Biochemist: The target is an RNA-binding protein from Bacteroidota, and the sequence here may be just one of its domains. The binder is an antibody Fv, and H: and L: mark its heavy and light chains.

Target sequence: MKSKIRKFEPQSVSKVLDEIIQSKALNNGITNARINELWFKLMGNNIFNYTEKISLKGKTLFVSLNNAALREELNYGKERIKKMINDQLGKETIGKVVLC

Starting Fv, the first parent: VH: DVQLQESGPSLVKPSQTLSLTCSVTGDPDRILWLSWIRKFPGNRLEYMGFVTLSGRATYNPSLKSRISITRDTSKNQYYLDLNSVTTEDTATYYCANYNLDYWGQGTLVTVSA VL: DIVLTQSPATLSVTPGNSVSLSCRASQSIRSLLHWYQQKSHESPRLLIKYASSLESGIPSRFSGSGSGTDFTLSINSVETEDFGMYFCQQSKSYPVTFGGGTKLEIK

Computed backbone of the complex, before any changes:
């Protein structure tokens, strides 16, 4: 019998794309795709339309917004945003929210 | 968990100002921004507007300058004022969080001479 | 404003049967449609977000489908606790608007 010892599952094109997307930032099984979906569901379409980029790096959630007035307004509520997201994740996944 | 409760008069005369309070208890930090919605007789729902934590409000254009939504974060209270009411403003008034996934019980306000 | 038209206005069903409720938008709202249930003397309860995403704690007999202008709420094997009003709501454009409702009643 000939076999190569490989630890990887066979990869599909979709899985390769997922790995490329995830190479930007990963945290304890939370992907950028999952955090983007959660942001959209919690904040709604209006806030999402002004969101350029969202990523979780370590325990810090970075949210890039292309509207200065909205960024300032959400900054008043960043502790509440942290609580809302953590409640959905079921644990203290987010330690800090940075609006930039 | 979070609880929302509307309070205020149940009867208001035409031309007066309708004033309601929404009190947030339990875990008020789960409310980012607060909305007011009303349900008319006949089950028509109308979104009235919302207010942010900084006090900035956005209103349904249909209510124009008759509406004011304000808040007092130290009391975890939000306020609705609707000026110059008519019998057509008779409705059940609700407060809810911005995304409309947490609603108060509602309070019926009748506008009648 | 985006007009949401719900049909039928009233739907009579025997418990155990399945039903579908329709919501049509006056213009495309993509998937930014949400479904609420309201029983007598209660506040609206969110069932479905974004056309098809079932809210936590909502029984799996509820499901939503559609995109663009045509949306459907389905209740598989209706139970007696399901009778009441159902509203759709769009979040594509401000102000957010609601459909006129469908009353689900016992046959």
């Amino acid at each position: 019998m000939k076999s190569k010892i490989r630890k990887f599952e066979p990869q599909s094109v979709s899985k390769v794309l997922d790995e490329i997307i995830q190479s930007k930032a990963l945290n304890n099984g939370i992907t950028n795709a999952r955090i983007n979906e959660l942001w959209f569901k919690l904040m709604g379409n209006n806030i999402f339309n002004y969101t350029e980029k969202i990523s979780l790096k370590g325990k810090t959630l970075f949210v890039s917004l292309n509207n200065a007035a909205l960024r300032e307004e959400l900054n008043y509520g960043k502790e509440r945003i942290k609580k809302m997201i953590n409640d959905q994740l079921g644990k203290e996944t987010i330690g800090k929210v940075v609006l930039c | 968990d979070v609880q929302l409760q509307e309070s205020g008069p149940s009867l208001v005369k035409p031309s007066q100002t309708l004033s309601l309070t929404c009190s947030v208890t339990g875990d008020p930090d789960r409310i980012l921004w607060l909305s007011w919605i009303r349900k008319f007789p006949g089950n028509r729902l109308e979104y009235m507007g919302f207010v942010t934590l900084s006090g900035r409000a956005t209103y349904n254009p249909s209510l124009k300058s008759r509406i004011s939504i304000t808040r007092d974060t130290s009391k975890n209270q939000y306020y609705l004022d609707l000026n110059s009411v008519t019998t057509e403003d008779t409705a059940t008034y609700y407060c809810a969080n911005y995304n409309l996934d947490y609603w108060g019980q509602g309070t019926l306000v009748t506008v009648s001479a | 404003d985006i007009v949401l038209t719900q049909s039928p206005a009233t739907l009579s069903v025997t418990p155990g049967n399945s039903v579908s409720l329709s919501c049509r938008a006056s213009q495309s709202i993509r998937s930014l449609l949400h479904w609420y249930q309201q029983k007598s003397h209660e506040s609206p309860r969110l069932l479905i977000k974004y056309a098809s995403s079932l809210e936590s704690g909502i029984p799996s007999r509820f499901s939503g489908s559609g995109s663009g202008t045509d949306f459907t709420l389905s209740i598989n094997s209706v139970e007696t606790e399901d009778f009441g009003m159902y509203f759709c709501q769009q979040s594509k454009s401000y102000p957010v608007t609601f459909g006129g409702g469908t009353k689900l009643e016992i046959k």

Numbering runs straight along each chain. How does this design sit?

Structural biologist: First, a caution: the structures and the effects on binding are all computed, from how a structure prediction model scores the interface, and nothing here is measured. In the model, the heavy chain does most of the work. H:Asp27 and H:Asp29 pair with target Lys83 and Arg80, while H:Arg30 pairs with target Asp87. H:Trp33 lies against target Ile47, Leu70, Glu73 and Leu74. H:Thr52, H:Leu53 and H:Ser54 hydrogen-bond to target Glu73. On the light chain, L:Arg30, L:Leu32 and L:Tyr50 cover target Phe40, Lys41 and Asn45.

Biochemist: Take H:Y98D + L:R30N + L:S53T, in CDR-H3, CDR-L1 and CDR-L2. What happens?

Structural biologist: The variant scores far below the parent, which stays. H:Tyr98 lightly touches target Met43, Asn46 and Ile47, and L:Arg30 hydrogen-bonds to target Asn45; L:Ser53 has no steady contact. The variant's own pose is too uncertain to read. A charged aspartate probably suits Met43 and Ile47 poorly, but the three mutations can't be separated.

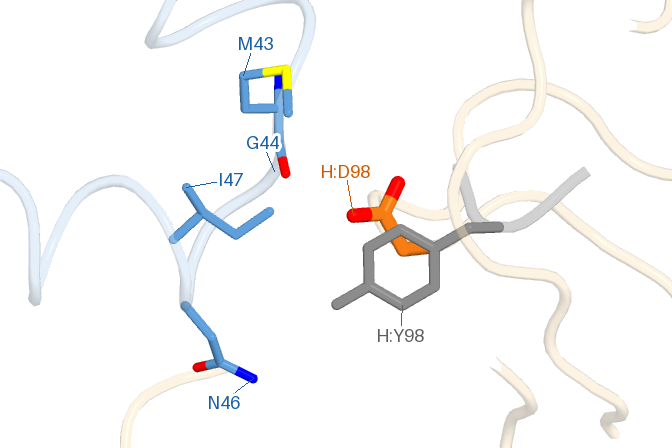
Close-up of H:Y98D, with the old side chain gray, the new one orange, and target Met43, Gly44, Asn46 and Ile47 blue. Here and below, any dashes link polar atoms that lie close in one sampled model; a bond that most other predictions lack is treated as absent in the text.

Biochemist: Next is H:R56G + L:L32I, in CDR-H2 and CDR-L1.

Structural biologist: It scores level with the parent, which is kept. H:Arg56 only grazes target Ala69 and Glu73, and glycine gives up even that. L:Ile32 still packs against target Asn45 but leaves Phe40. Isoleucine is as greasy as leucine, which may be why little changes.

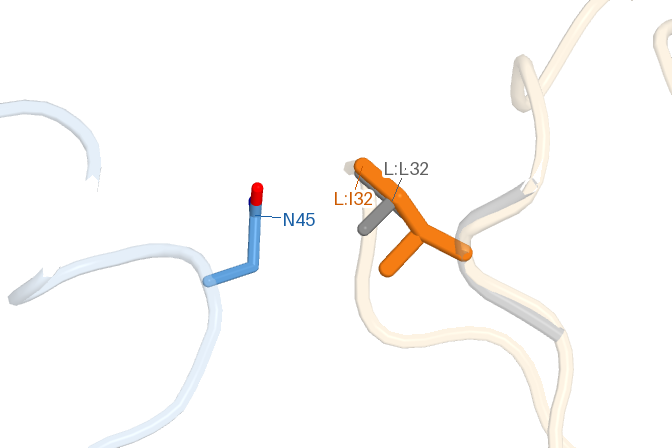
Close-up of L:L32I beside target Asn45, with the old binder laid onto the new pose.

Biochemist: And H:R30N + L:K49E, one in CDR-H1 and one in the light-chain framework?

Structural biologist: No real change in score, so the parent stands. H:Arg30 loses its salt bridge to target Asp87, and asparagine makes only light contacts there. L:Glu49 gains a salt bridge to target Lys41, where lysine had faced lysine, but L:Tyr50 drops its hydrogen bond to the backbone of target Phe40. Gains and losses may roughly cancel.

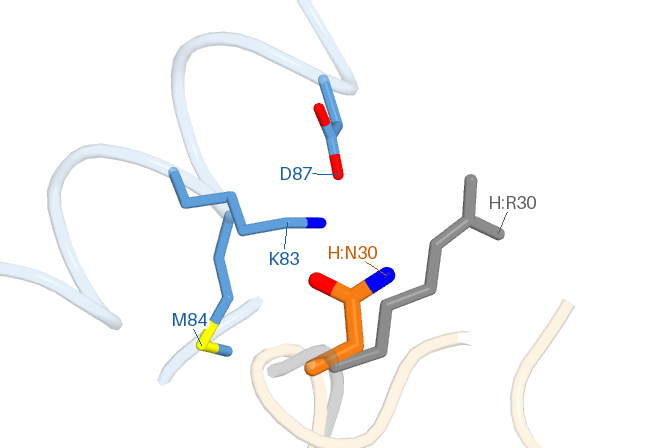
Close-up of H:R30N near target Lys83, Met84 and Asp87, with the old binder laid onto the new pose.

Biochemist: What about H:D29Y + L:Y50G, in CDR-H1 and CDR-L2?

Structural biologist: This pair is predicted to destabilize the complex, and the parent stays. H:Tyr29 still rests on target Arg80 and Lys83, but the salt bridge from H:Asp29 to Arg80 is gone. L:Gly50 loses every contact L:Tyr50 had with Phe40 and Lys41. Losing a negative charge beside two positive residues likely hurts, as may losing the tyrosine; the pair doesn't say which matters more.

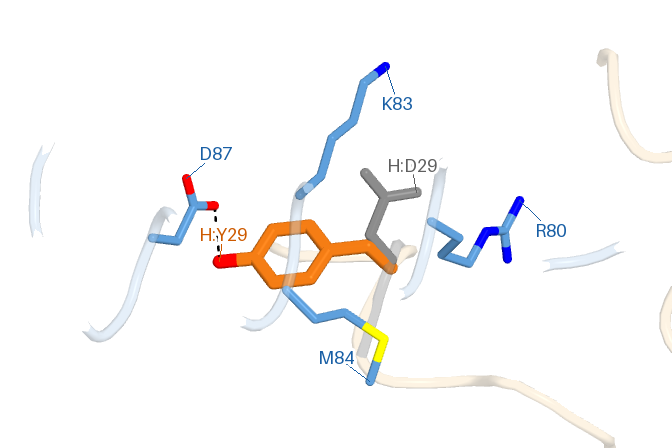
Close-up of H:D29Y with target Arg80, Lys83, Met84 and Asp87, the old binder laid onto the new pose.

Biochemist: Now H:L32V + H:R56Y, in CDR-H1 and CDR-H2.

Structural biologist: The score falls far below the parent's, so nothing carries forward. H:Leu32 packs against target Met43 and Gly77, while H:Arg56 makes only slight contacts. The model can't place this variant reliably. Valine is smaller than leucine and may fill the Met43 site less well, though H:Tyr56 could equally be at fault.

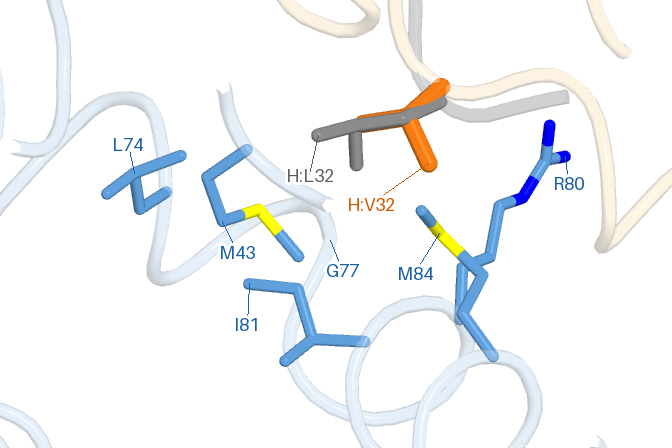
Close-up of H:L32V around target Met43, Leu74, Gly77, Arg80, Ile81 and Met84, the variant laid onto the earlier design's pose.

Biochemist: H:D29S + H:S54T changes CDR-H1 and CDR-H2. How does it do?

Structural biologist: Below the parent, which remains. H:Ser29 only brushes target Arg80 and Lys83, without the salt bridge. H:Thr54 keeps its side-chain hydrogen bond to target Glu73 but loses the backbone one. The missing charge at 29 is a likely contributor, as in the earlier tyrosine variant, but both times a second mutation came along.

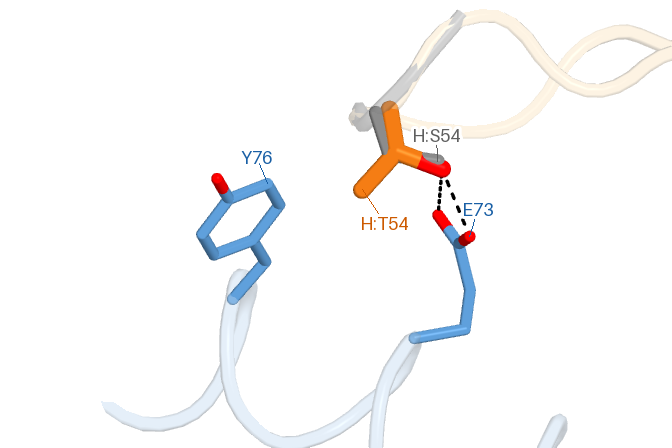
Close-up of H:S54T with target Glu73 and Tyr76.

Biochemist: Then H:W33F + L:L32Y + L:S53T, in CDR-H1, CDR-L1 and CDR-L2?

Structural biologist: It is predicted to destabilize the complex strongly, and the parent is unchanged. H:Trp33 covers target Ile47, Leu70, Glu73 and Leu74, and L:Leu32 covers Phe40 and Asn45. No trustworthy pose emerges to show what replaces them. Phenylalanine is aromatic but smaller, so it may leave part of that patch uncovered; the light-chain mutations blur the verdict.

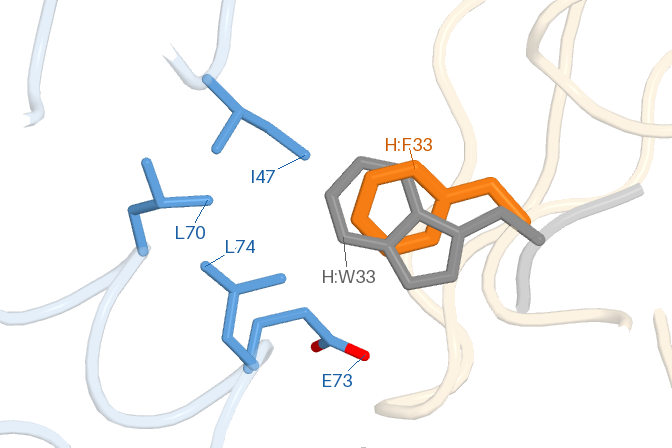
Close-up of H:W33F at target Ile47, Leu70, Glu73 and Leu74, the variant laid onto the earlier design's pose.

Biochemist: H:I31Y + H:T52N, in CDR-H1 and CDR-H2?

Structural biologist: Far below the parent, so both are dropped. H:Ile31 uses its backbone to hydrogen-bond to target Arg80, and H:Thr52 hydrogen-bonds to target Glu73 and packs on it. The variant's placement is unreliable. Asparagine can also hydrogen-bond, so lost polarity at 52 is no obvious explanation, and the cause stays open.

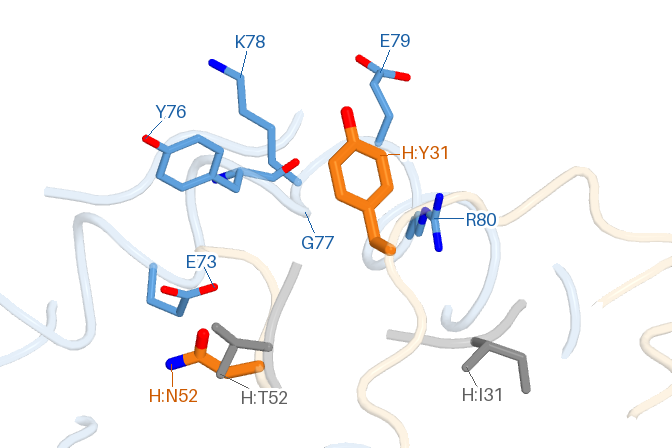
Close-up of H:I31Y + H:T52N near target Glu73, Tyr76, Gly77, Lys78, Glu79 and Arg80, the variant laid onto the earlier design's pose.

Biochemist: H:L34V + L:Y94Q touches CDR-H1 and CDR-L3.

Structural biologist: This variant scores above the parent and replaces it, so both mutations carry forward. Neither old residue steadily touches the target. Now L:Gln94 lightly meets target Asn46, while H:Pro28 loses its backbone hydrogen bond to Arg80. These contacts don't account for the gain.

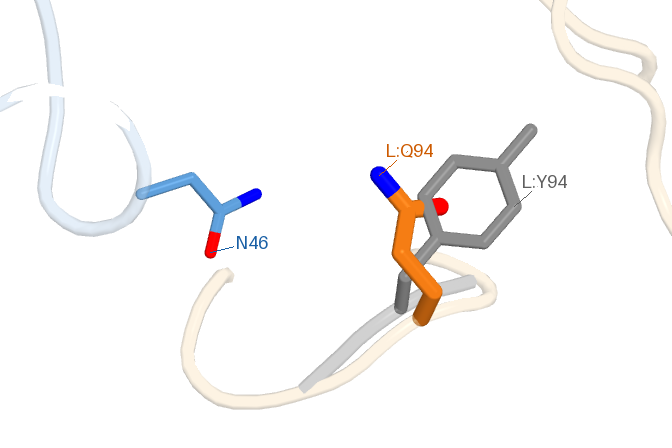
Close-up of L:Y94Q beside target Asn46.

Biochemist: On that new parent, try H:R30W + H:L32Y + L:L32T, in CDR-H1 and CDR-L1.

Structural biologist: The score drops far below the parent's, which stays. There, H:Arg30 pairs with target Asp87, H:Leu32 packs on Gly77, and L:Leu32 packs on Asn45. The variant has no dependable pose. Tryptophan can't replace arginine's charge, and tyrosine may be too bulky for leucine's place, but no single mutation can be blamed.

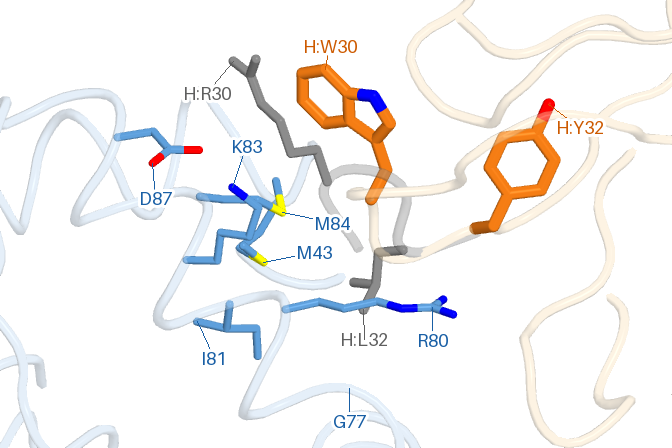
Close-up of H:R30W + H:L32Y with target Met43, Gly77, Arg80, Ile81, Lys83, Met84 and Asp87.

Biochemist: H:L53K + H:Y98L + H:N99Q spans CDR-H2 and CDR-H3. Outcome?

Structural biologist: Again far below, and the parent holds. In it, H:Leu53 packs on target Tyr76 and Arg80, H:Tyr98 hydrogen-bonds to Asn46, and H:Asn99 hydrogen-bonds to the backbone of Leu42. The new arrangement can't be modelled with confidence. Lysine would bring positive charge towards Arg80, and leucine can't hydrogen-bond through its side chain; either could contribute.

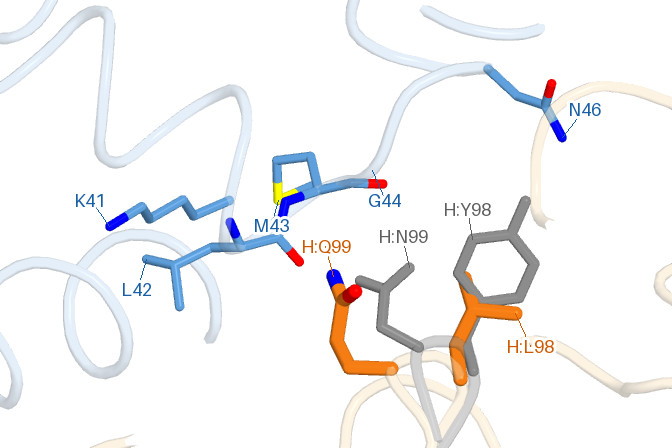
Close-up of H:Y98L + H:N99Q near target Lys41, Leu42, Met43, Gly44 and Asn46, the variant laid onto the earlier design's pose.

Biochemist: H:S54P + H:Y98F, in the same two loops?

Structural biologist: It scores far below the parent, which survives. H:Pro54 still packs on target Glu73 and Tyr76 but loses both hydrogen bonds to Glu73. H:Phe98 loses the one to Asn46. H:Arg56 gains a salt bridge with Glu73, evidently not enough to compensate. Proline lacks serine's hydroxyl and backbone N–H, and phenylalanine lacks tyrosine's hydroxyl, which fits the losses.

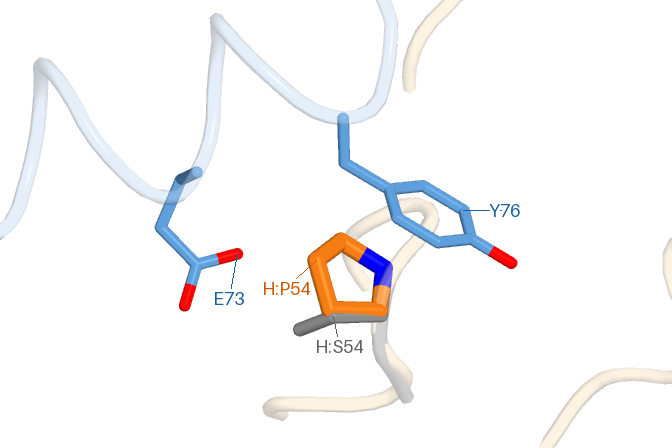
Close-up of H:S54P with target Glu73 and Tyr76, the old binder laid onto the new pose.

Biochemist: Consider L:S31D + L:L32F, neighbours in CDR-L1.

Structural biologist: The pair is predicted to destabilize the complex, so the parent stays. L:Phe32 packs on target Asn45 much as leucine does, and position 31 has no steady contact before or after. H:Pro28 even regains its backbone bond to Arg80. The contacts don't explain the drop.

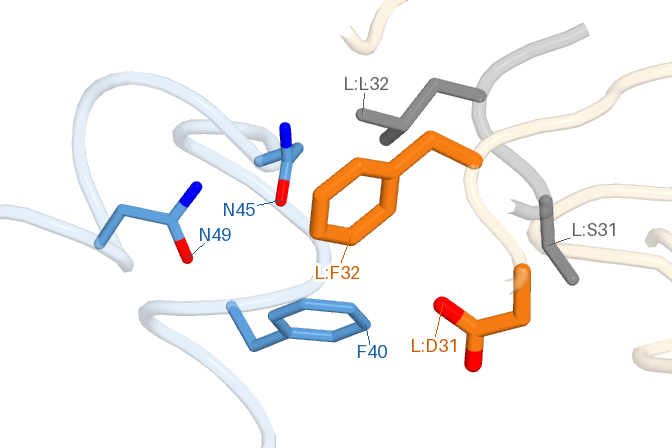
Close-up of L:S31D + L:L32F near target Phe40, Asn45 and Asn49.

Biochemist: H:R30S + H:S54R + H:N99L changes all three heavy-chain CDRs.

Structural biologist: It scores above the parent and becomes the new one, with all three mutations. H:Ser30 gives up the salt bridge to target Asp87. H:Arg54 gains one with Glu72 and keeps a backbone hydrogen bond to Glu73. H:Leu99 trades its hydrogen bond for packing on Leu42, Met43 and Gly44. Positive charge beside two glutamates, and a greasy residue beside Met43, plausibly help, though their shares are unknown.

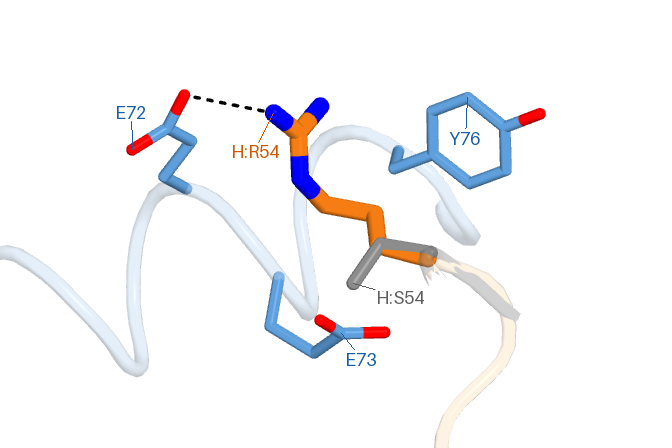
Close-up of H:S54R with target Glu72, Glu73 and Tyr76.

Biochemist: From there, H:R54S + H:L99F + L:R30S, in CDR-H2, CDR-H3 and CDR-L1?

Structural biologist: Far below the parent, which is retained. H:Ser54 recovers its side-chain bond to target Glu73 but loses the salt bridge to Glu72. H:Phe99 packs on Leu42, Met43 and Met84, leaving Gly44. L:Ser30 loses the hydrogen bond to Asn45. Lost charge and polar contact may both count, but they can't be weighed separately.

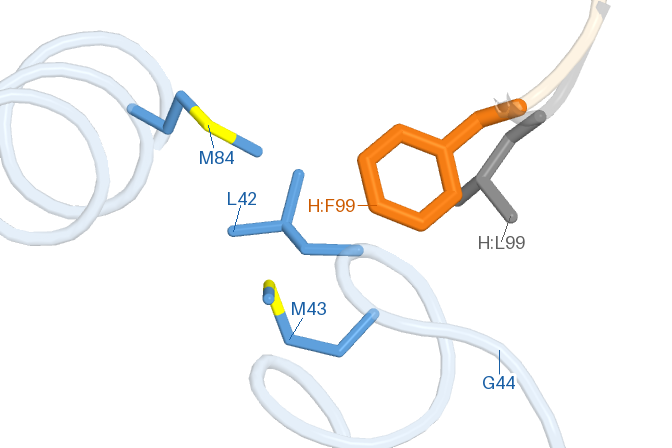
Close-up of H:L99F with target Leu42, Met43, Gly44 and Met84, the old binder laid onto the new pose.

Biochemist: H:W33Y + H:T52K, in CDR-H1 and CDR-H2?

Structural biologist: Predicted to destabilize the complex strongly; the parent stays. H:Trp33 spans target Ile47, Leu70, Glu73 and Leu74, while H:Thr52 bonds to Glu73. The model settles on no clear pose. Tyrosine, like phenylalanine earlier, is smaller than tryptophan and may cover less, though H:Lys52 confounds the comparison.

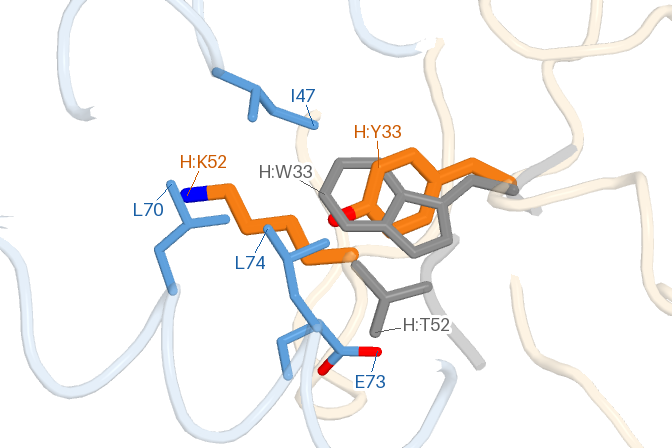
Close-up of H:W33Y + H:T52K with target Ile47, Leu70, Glu73 and Leu74, the variant laid onto the earlier design's pose.

Biochemist: And H:D101E + L:L32F, in CDR-H3 and CDR-L1?

Structural biologist: It scores above the parent and takes its place with both mutations. H:Glu101 lightly touches target Lys41, where H:Asp101 had no steady contact. L:Phe32 keeps packing on Asn45, and L:Tyr50 and the backbone of L:Ser91 gain hydrogen bonds to that residue's backbone and to the residue itself, respectively. The added bonds may explain the gain, but not which mutation brings them.

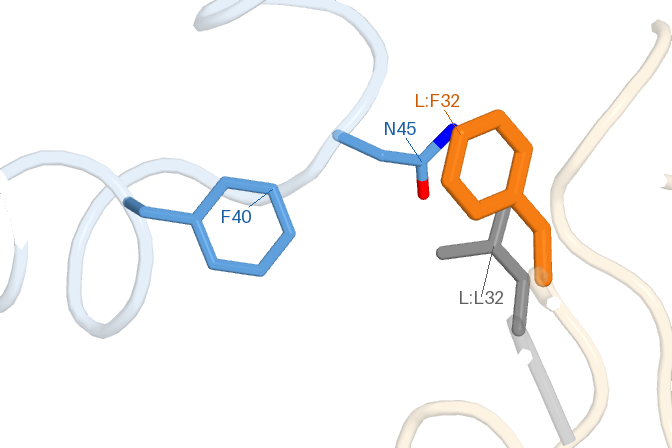
Close-up of L:L32F near target Phe40 and Asn45.

Biochemist: So which design is best overall?

Structural biologist: This last one, predicted to score far above the start. It carries H:R30S, H:L34V, H:S54R, H:N99L, H:D101E, L:L32F and L:Y94Q.

Final Fv: VH: DVQLQESGPSLVKPSQTLSLTCSVTGDPDSILWVSWIRKFPGNRLEYMGFVTLRGRATYNPSLKSRISITRDTSKNQYYLDLNSVTTEDTATYYCANYLLEYWGQGTLVTVSA VL: DIVLTQSPATLSVTPGNSVSLSCRASQSIRSFLHWYQQKSHESPRLLIKYASSLESGIPSRFSGSGSGTDFTLSINSVETEDFGMYFCQQSKSQPVTFGGGTKLEIK

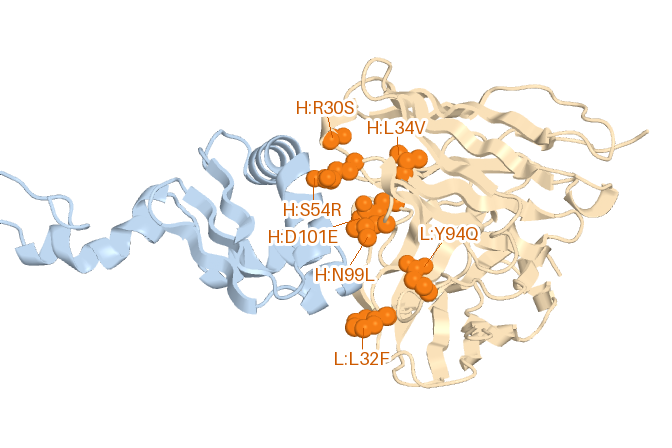
The whole final complex, target pale blue and binder pale orange, with the side chains that differ from the start as orange spheres.

Biochemist: What does this target want from a binder?

Structural biologist: The predictions favor acids facing target Arg80 and Lys83: H:Asp27 and H:Asp29 fill that role, and both replacements at 29 score lower, in mixed company. They favor a large aromatic at H:33 over Ile47, Leu70 and Leu74, and leucine at H:32 against Met43. Around Glu73, H:Thr52 and the backbones of H:53 and H:54 supply hydrogen bonds. Arginine suits H:54, though its Glu72 salt bridge is absent from the final contacts; proline there looks risky. Leucine at H:99 packs on Met43 and Gly44.

H:30 tolerates asparagine or serine, so its salt bridge seems dispensable. H:Tyr98 is best left alone, since every variant changing it scores far lower. On the light chain, L:Tyr50 and L:Ser91 serve Asn45, and L:32 accepts leucine, isoleucine or, in the final setting, phenylalanine. Most of these lessons come from combined mutations, so each deserves a test on its own.